Interviewer: The starting design is an antibody Fv against a DUF2187 domain-containing protein, numbered sequentially along each chain.

Target: MSEENREEKKKKFGFYHRKGEKIKVVFKDGKAVTGTLLWVPPYEVIIETEDGKELTIFKHAIKYVYVLD

Starting design: VH: QVQLVQSGAEVKKPGASVKVSCKASGYTDEPFILSWVRQAPGQGIEWMGWIINDGGFTNYAQKVQGRVTMTTDRSTSTAYMDLRSLRSDDTAVYYCARFDRLIYVVNGIYRRRTVWGQGTTVTVSS VL: DVVMTQSPLSLPVTLGQPASISCRSSQSLLTSFGTNYLNWFQQRPGQSPRRLIYKGSNRVSGVPDRFSGSGSGTDFTLKISRVEAEDVGFYYCMQSFSEPYTFGGGTKVEIK

Predicted structure:
Amino acid sequence: MSEENREEKKKKFGFYHRKGEKIKVVFKDGKAVTGTLLWVPPYEVIIETEDGKELTIFKHAIKYVYVLD
Amino acid sequence: QVQLVQSGAEVKKPGASVKVSCKASGYTDEPFILSWVRQAPGQGIEWMGWIINDGGFTNYAQKVQGRVTMTTDRSTSTAYMDLRSLRSDDTAVYYCARFDRLIYVVNGIYRRRTVWGQGTTVTVSS
Amino acid sequence: DVVMTQSPLSLPVTLGQPASISCRSSQSLLTSFGTNYLNWFQQRPGQSPRRLIYKGSNRVSGVPDRFSGSGSGTDFTLKISRVEAEDVGFYYCMQSFSEPYTFGGGTKVEIK
């Protein structure tokens, strides 16, 4: 693998640096959920929804993640 | 860089429908959230909703719920906003806009800057 | 929906003088991590809006430092320390805490 490919693979889950920011998680089926990023375990993404509930999302279901302003 | 180019002005009668297009030129970025807002003459900005260009997931403002449909065509990088049962108070400049900052995907990170379309004037009159 | 209330609706100002615009939300825009999801937009005559401030107080790159945002929770302020002729136009706050995103009614800044 090239250095460029290694850099991109490292970045694909780099949003874990965004703890405390609002994110929108877009799933492979095109649905989405918005919440505040709490933490990112090895296979999961944990968010707090707008109504204060903790939601566990399995990474394999995620297509992409938006960091919101 | 990326531009959002909207369709031209429309004049409609009450009860008709209007479909406004918004094409992303420059890069065809696979994942983006596109918002639609409108601004009536001499009024503030009203948010109408958003659409994710992949899969078509939408969220509509309650004020237009039931009368609006937002769609995308990924092959042309074009989004559409279809507003039905038009009323005189739907007269406005309609904007598409993208507000996202960073997008994390399997194979990379895309940086997004806020971009507005040029606006589409829709006039509803008898 | 979160209601955003701006004041004043019209703000005539003398060139070189400060201007201040208030924005209040019907609910807190502050996350549990202490971030306020409040934005300020400028719309010059005949132009599309542009964002000036995000997350309450952060200036967008390229926005002059005479623009500053402050406040927290439900009360926010945009300040222009020294108004210039190019600052004429409408200013809007927008909350991005809860969907649907909502805007204040706008403040017209004009030179008197």

How does it sit?

Designer: The structures and their binding effects are all computed, not measured. Heavy CDR-H3 runs along the target's Tyr64 to Val67 strand, pairing backbone to backbone. CDR-H2 covers target Lys24, Val26, Lys31 and Lys63, while the light chain meets target Lys19 to Lys22 and the terminal Asp69.

Interviewer: The first candidate combines heavy p.Leu102Ile and p.Val106Leu. What happens?

Designer: Leu102 rests on target Val67 and hydrogen-bonds to its backbone, while Val106 grazes target Lys12 and Lys63. The pair is predicted to be harmless, and the starting design remains the current lead. Ile102 only brushes target Val65 and Tyr66, and Leu106 skims Phe13. The contacts don't explain why losing the backbone bond costs so little.

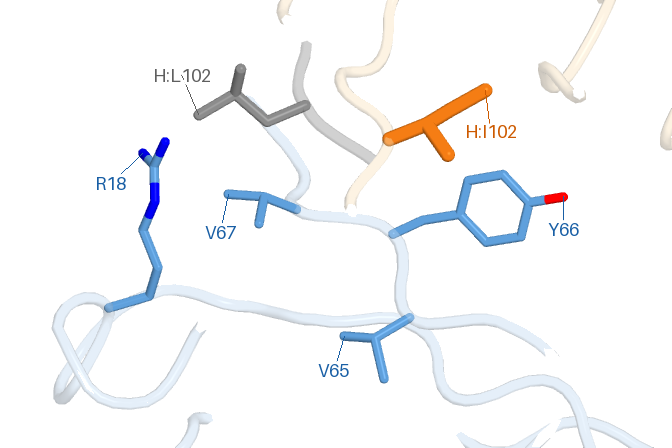
Heavy p.Leu102Ile near target Val65 to Val67, with the old side chain gray, the new one orange and target residues blue. Each close-up shows one of several predicted models, with close polar atoms joined by dashes; the description keeps to bonds found in a majority of the models.

Interviewer: What about heavy p.Asp100Arg?

Designer: Asp100 lies against target Tyr66. The modelled interface deteriorates. Arg100 meets target Leu68 instead, the pose shifts, and heavy Phe32 loses its backbone hydrogen bond to Tyr66. The long, positive side chain probably fits this spot poorly.

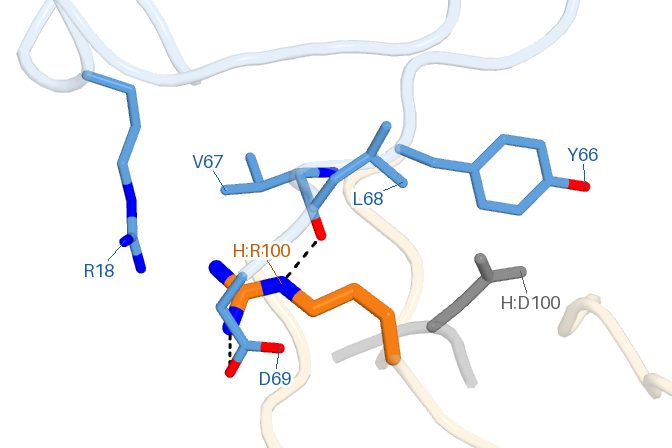
Heavy p.Asp100Arg with target Arg18 and Tyr66 to Asp69.

Interviewer: And heavy p.Gly56Ser?

Designer: Gly56 has no steady contact with the target. Predicted binding is essentially unchanged, so the mutation is not kept. Ser56 grazes target Lys63 and Tyr64, apparently adding little, and heavy Phe32's bond to Tyr66 disappears.

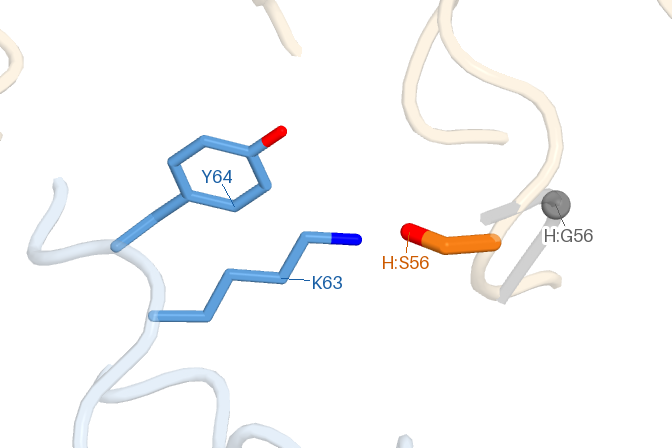
Heavy p.Gly56Ser near target Lys63 and Tyr64, with the old binder laid onto the new pose.

Interviewer: How do light p.Ser32Tyr and p.Tyr37Lys fare together?

Designer: Ser32 hydrogen-bonds to target Glu48. Tyr37 bonds to the backbone of target Lys22 and leans on that residue and Asp69. The combination is predicted to impair binding. No reliable pose emerges, so neither mutation can be singled out.

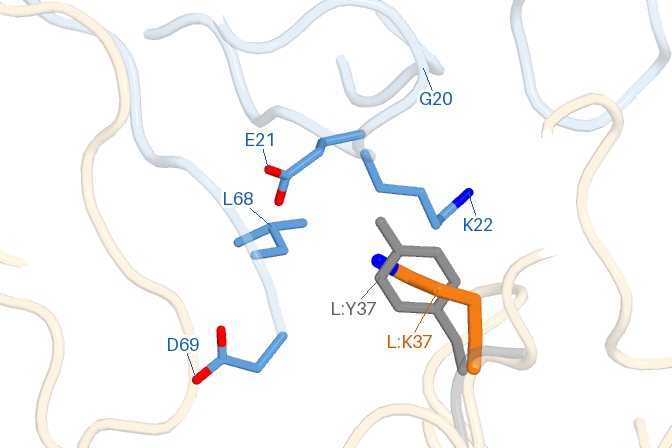
Light p.Tyr37Lys near target Lys22 and Asp69, with the variant laid onto the earlier design's pose.

Interviewer: Take light p.Tyr37Asn alone.

Designer: This replaces the same ring between target Lys22 and Asp69, and it is a predicted loss. The pose is again uncertain. Asparagine can hydrogen-bond, but plausibly lacks tyrosine's reach and flat surface.

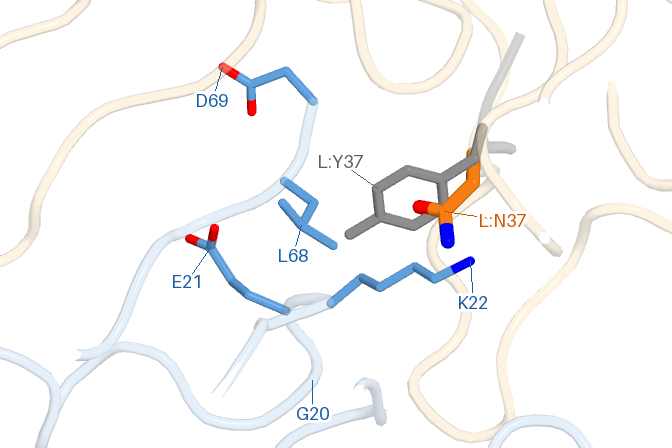
Light p.Tyr37Asn with target Gly20 to Lys22, Leu68 and Asp69.

Interviewer: What does heavy p.Phe57Glu do?

Designer: Phe57 covers target Lys31 and Ala32. The modelled interface holds about level, and the current lead stays. Glu57 touches Lys31 without forming a salt bridge, which suggests that the ring is dispensable here.

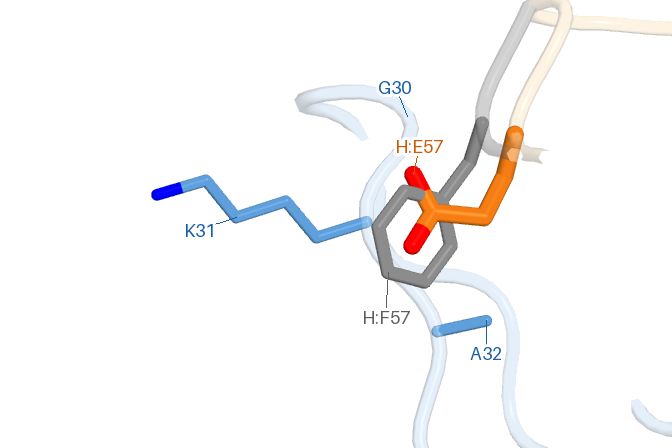
Heavy p.Phe57Glu beside target Gly30, Lys31 and Ala32.

Interviewer: Next come heavy p.Leu102Val and p.Ile103Val.

Designer: Leu102 pairs with target Val67, and Ile103 sits against target Tyr64 and Tyr66. The modelled interface improves, making this candidate the current lead. Val102 preserves the Val67 contact and backbone bond, Val103 retains Tyr66, and heavy Tyr104 now also rests against target Arg18. Compact, beta-branched valines may suit this strand pairing, though their separate contributions are unknown.

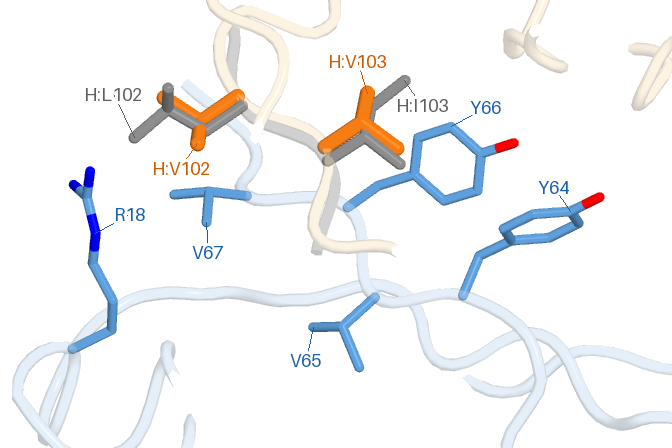
Heavy p.Leu102Val and p.Ile103Val along target Tyr64 to Val67.

Interviewer: What follows from heavy p.Tyr104Phe?

Designer: Tyr104 nestles among target Gly14, Phe15, Arg18 and Val67, hydrogen-bonds to His17 and Arg18, and pairs with the Val65 backbone. The mutation is expected to reduce affinity. Phe104 keeps the packing and backbone pairing but loses the bonds to His17 and Arg18, pointing to the missing hydroxyl.

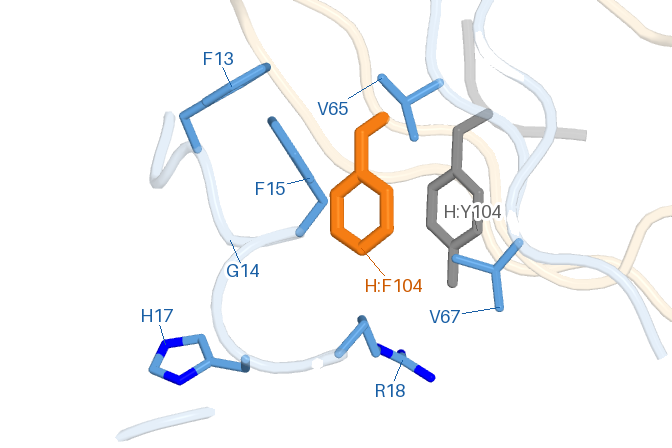
Heavy p.Tyr104Phe among target Phe15, His17, Arg18, Val65 and Val67.

Interviewer: And heavy p.Arg101Asn?

Designer: Arg101 forms a salt bridge with target Asp69, though it lies near the similarly charged Arg18. The change is predicted to be harmful. Asn101 still touches and hydrogen-bonds to Asp69, but a neutral amide seems a poor substitute for the charge pair.

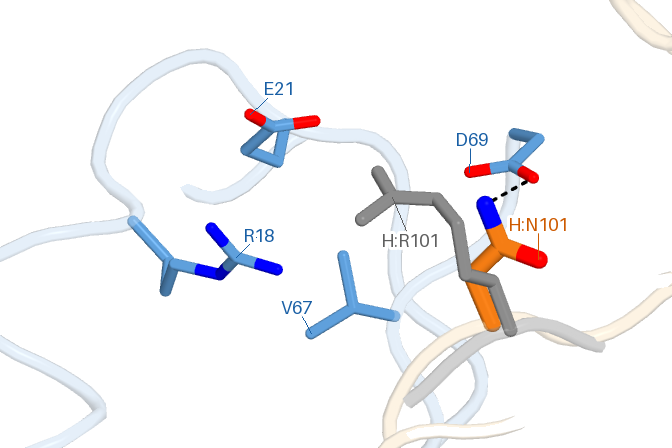
Heavy p.Arg101Asn with target Arg18, Glu21, Val67 and Asp69.

Interviewer: How about light p.Thr35Ile?

Designer: Thr35 makes no consistent target contact. This is a predicted gain and joins the valines in the current lead. Ile35 settles against target Glu21, probably using its extra hydrocarbon to cover that side chain's nonpolar stem. Farther away, heavy Tyr104 gains contact with target Phe13, and heavy Val106 with Lys12 and Phe13.

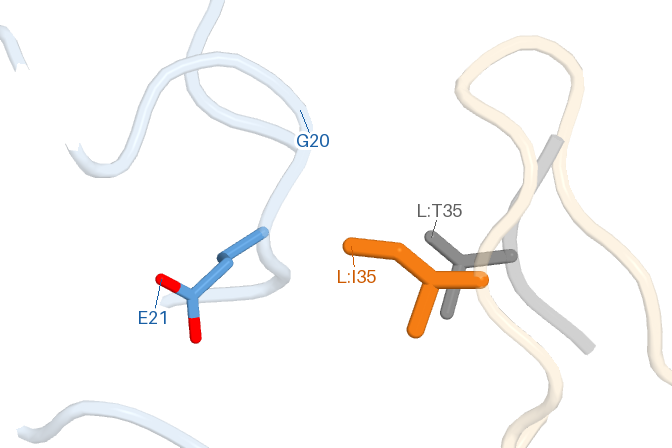
Light p.Thr35Ile beside target Gly20 and Glu21.

Interviewer: What does heavy p.Gly56Ser do in this background?

Designer: Gly56 still lacks a steady partner. Now the mutation is predicted to be helpful, and it is carried forward. Ser56 only brushes target Gly30 and Lys63, while heavy Asp54 loses its packing against Tyr64, so the contacts don't explain the gain. Serine might restrain the loop in a way that matters only in this background.

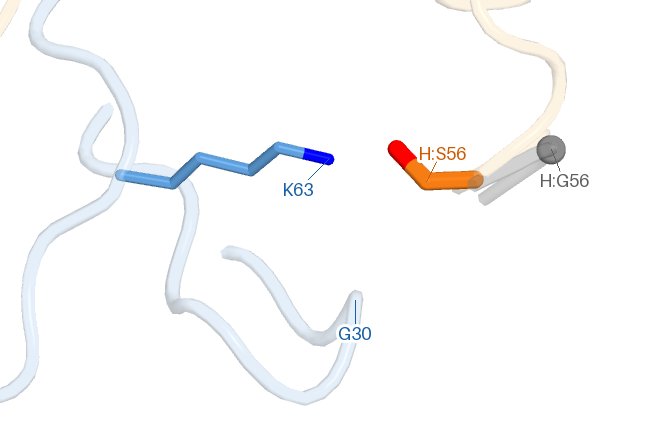
Heavy p.Gly56Ser near target Gly30 and Lys63.

Interviewer: What happens with heavy p.Arg101Gly?

Designer: Arg101 has its salt bridge to target Asp69. The modelled interface deteriorates sharply. Gly101 merely skims target Val67 to Asp69, heavy Asp100 leaves Tyr66, and heavy Val102 stops resting on Val67. New hydrogen bonds to the Asp69 backbone don't compensate. As with asparagine, the charge is gone, and glycine may also loosen the loop.

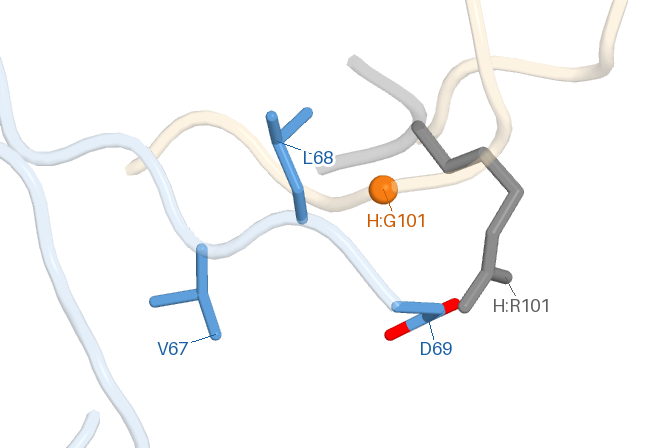
Heavy p.Arg101Gly beside target Val67, Leu68 and Asp69.

Interviewer: Consider heavy p.Tyr104Phe with p.Arg112Tyr.

Designer: In the current lead, Tyr104 hydrogen-bonds to target Glu8 and Arg18, also contacts Phe13, Phe15 and Val67, and pairs with Val65. Arg112 just grazes target Tyr66. Together the mutations give a large predicted loss. Phe104 has only a glancing contact with Val65, and Tyr112 finds no steady partner. The lost Tyr104 network is a likely cause, although this candidate cannot separate the two.

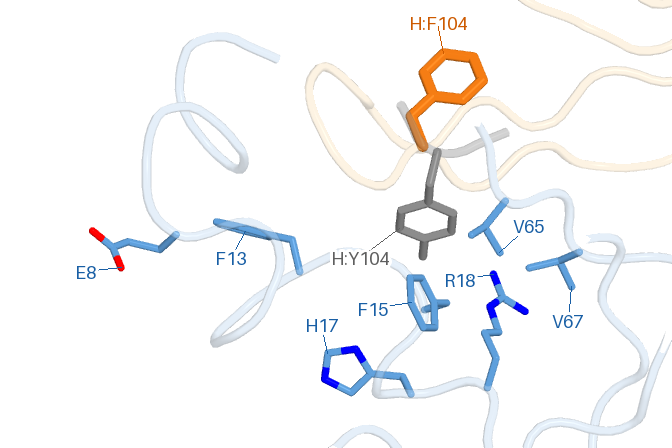
Heavy p.Tyr104Phe with target Glu8, Phe13, Phe15, Arg18, Val65 and Val67.

Interviewer: And heavy p.Asp100Arg with p.Tyr104Phe?

Designer: Asp100 adjoins target Tyr66, and Tyr104 links target Glu8, Arg18 and the strand. This candidate is expected to reduce affinity greatly. It has no dependable pose to interpret, but each mutation is also a predicted loss alone in an earlier background.

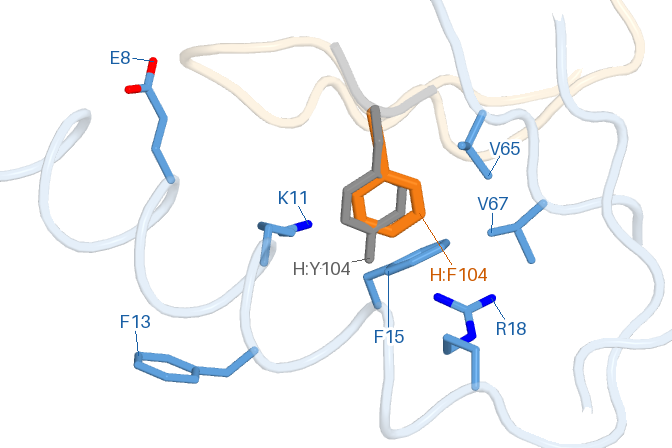
Heavy p.Tyr104Phe near target Glu8, Lys11, Phe15 and Arg18.

Interviewer: What about heavy p.Tyr104Phe by itself on the current lead?

Designer: Tyr104 brings the same hydrogen bonds to target Glu8 and Arg18. Removing its hydroxyl is predicted to impair binding severely. Phe104 still contacts target Phe15, Arg18 and Val67 and pairs with Val65, but those side-chain bonds vanish. Heavy Asp100 also loses Tyr66, and heavy Val106 loses Lys12, suggesting that the hydroxyl helps seat the whole loop.

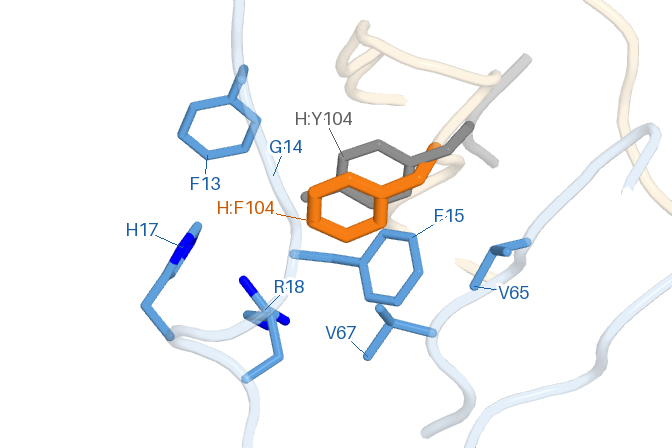
Heavy p.Tyr104Phe with target Phe13 to Phe15, His17, Arg18, Val65 and Val67.

Interviewer: And heavy p.Tyr104Lys?

Designer: Tyr104 offers both a ring to target Phe13 and Phe15 and hydrogen bonds to Glu8 and Arg18. Lysine is predicted to be very harmful. It only brushes Phe15, the pose moves, and heavy Val102 loses its pairing with target Val67. A flexible, positive chain probably cannot replace the ring, especially near Arg18.

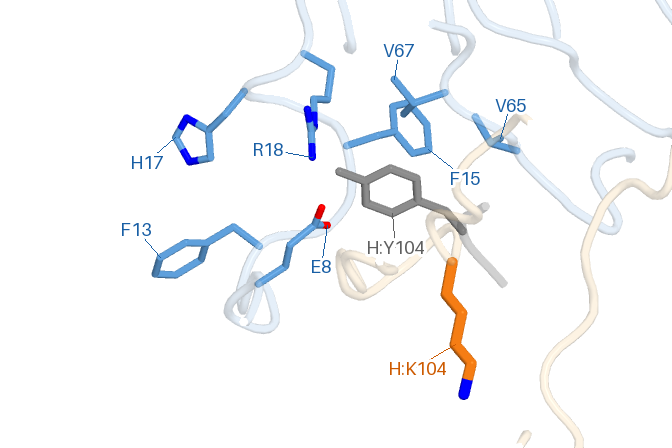
Heavy p.Tyr104Lys with target Glu8, Phe13, Phe15, Arg18 and Val67.

Interviewer: What comes of heavy p.Asp100Pro?

Designer: Asp100 rests against target Tyr66. The result is a steep predicted loss. Pro100 makes only faint contact with target Val67 and Asp69, heavy Val102 no longer nestles against Val67, and heavy Tyr104 lets go of Glu8. Proline's rigid backbone may distort the loop.

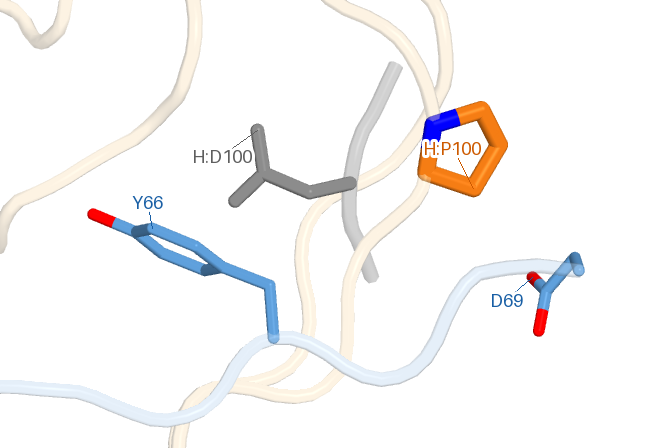
Heavy p.Asp100Pro near target Tyr66 and Asp69.

Interviewer: Which design is best overall?

Designer: The one carrying heavy p.Gly56Ser, p.Leu102Val and p.Ile103Val with light p.Thr35Ile. It is predicted to bind far better than the start, with moderate confidence in the modelled interface.

Final design: VH: QVQLVQSGAEVKKPGASVKVSCKASGYTDEPFILSWVRQAPGQGIEWMGWIINDGSFTNYAQKVQGRVTMTTDRSTSTAYMDLRSLRSDDTAVYYCARFDRVVYVVNGIYRRRTVWGQGTTVTVSS VL: DVVMTQSPLSLPVTLGQPASISCRSSQSLLTSFGINYLNWFQQRPGQSPRRLIYKGSNRVSGVPDRFSGSGSGTDFTLKISRVEAEDVGFYYCMQSFSEPYTFGGGTKVEIK

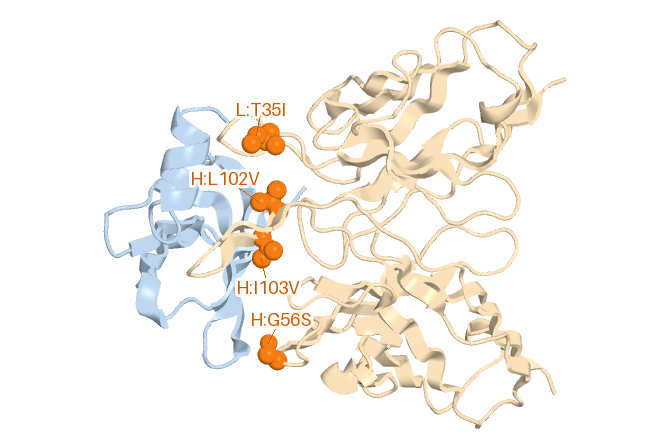
The final complex, with the target pale blue, the binder pale orange and side chains that differ from the start as orange spheres.

Interviewer: So what does this target want from a binder?

Designer: The predictions favor a CDR-H3 that pairs with the backbone of target Val65 and Val67, with valines together at heavy 102 and 103. Heavy 104 calls for tyrosine, its ring against target Phe13, Phe15 and Val67 and its hydroxyl available to Glu8 and Arg18. Heavy 101 does best with arginine facing target Asp69, and heavy 100 with aspartate beside Tyr66.

On the light chain, they favor tyrosine at 37 against target Lys22 and hydrophobic isoleucine at 35 against Glu21. Heavy 57 tolerates glutamate, while serine at heavy 56 helps only in the later background. They argue against phenylalanine or lysine at heavy 104, removing the charge at heavy 101, arginine or proline at heavy 100, and trading the ring at light 37 for a short amide.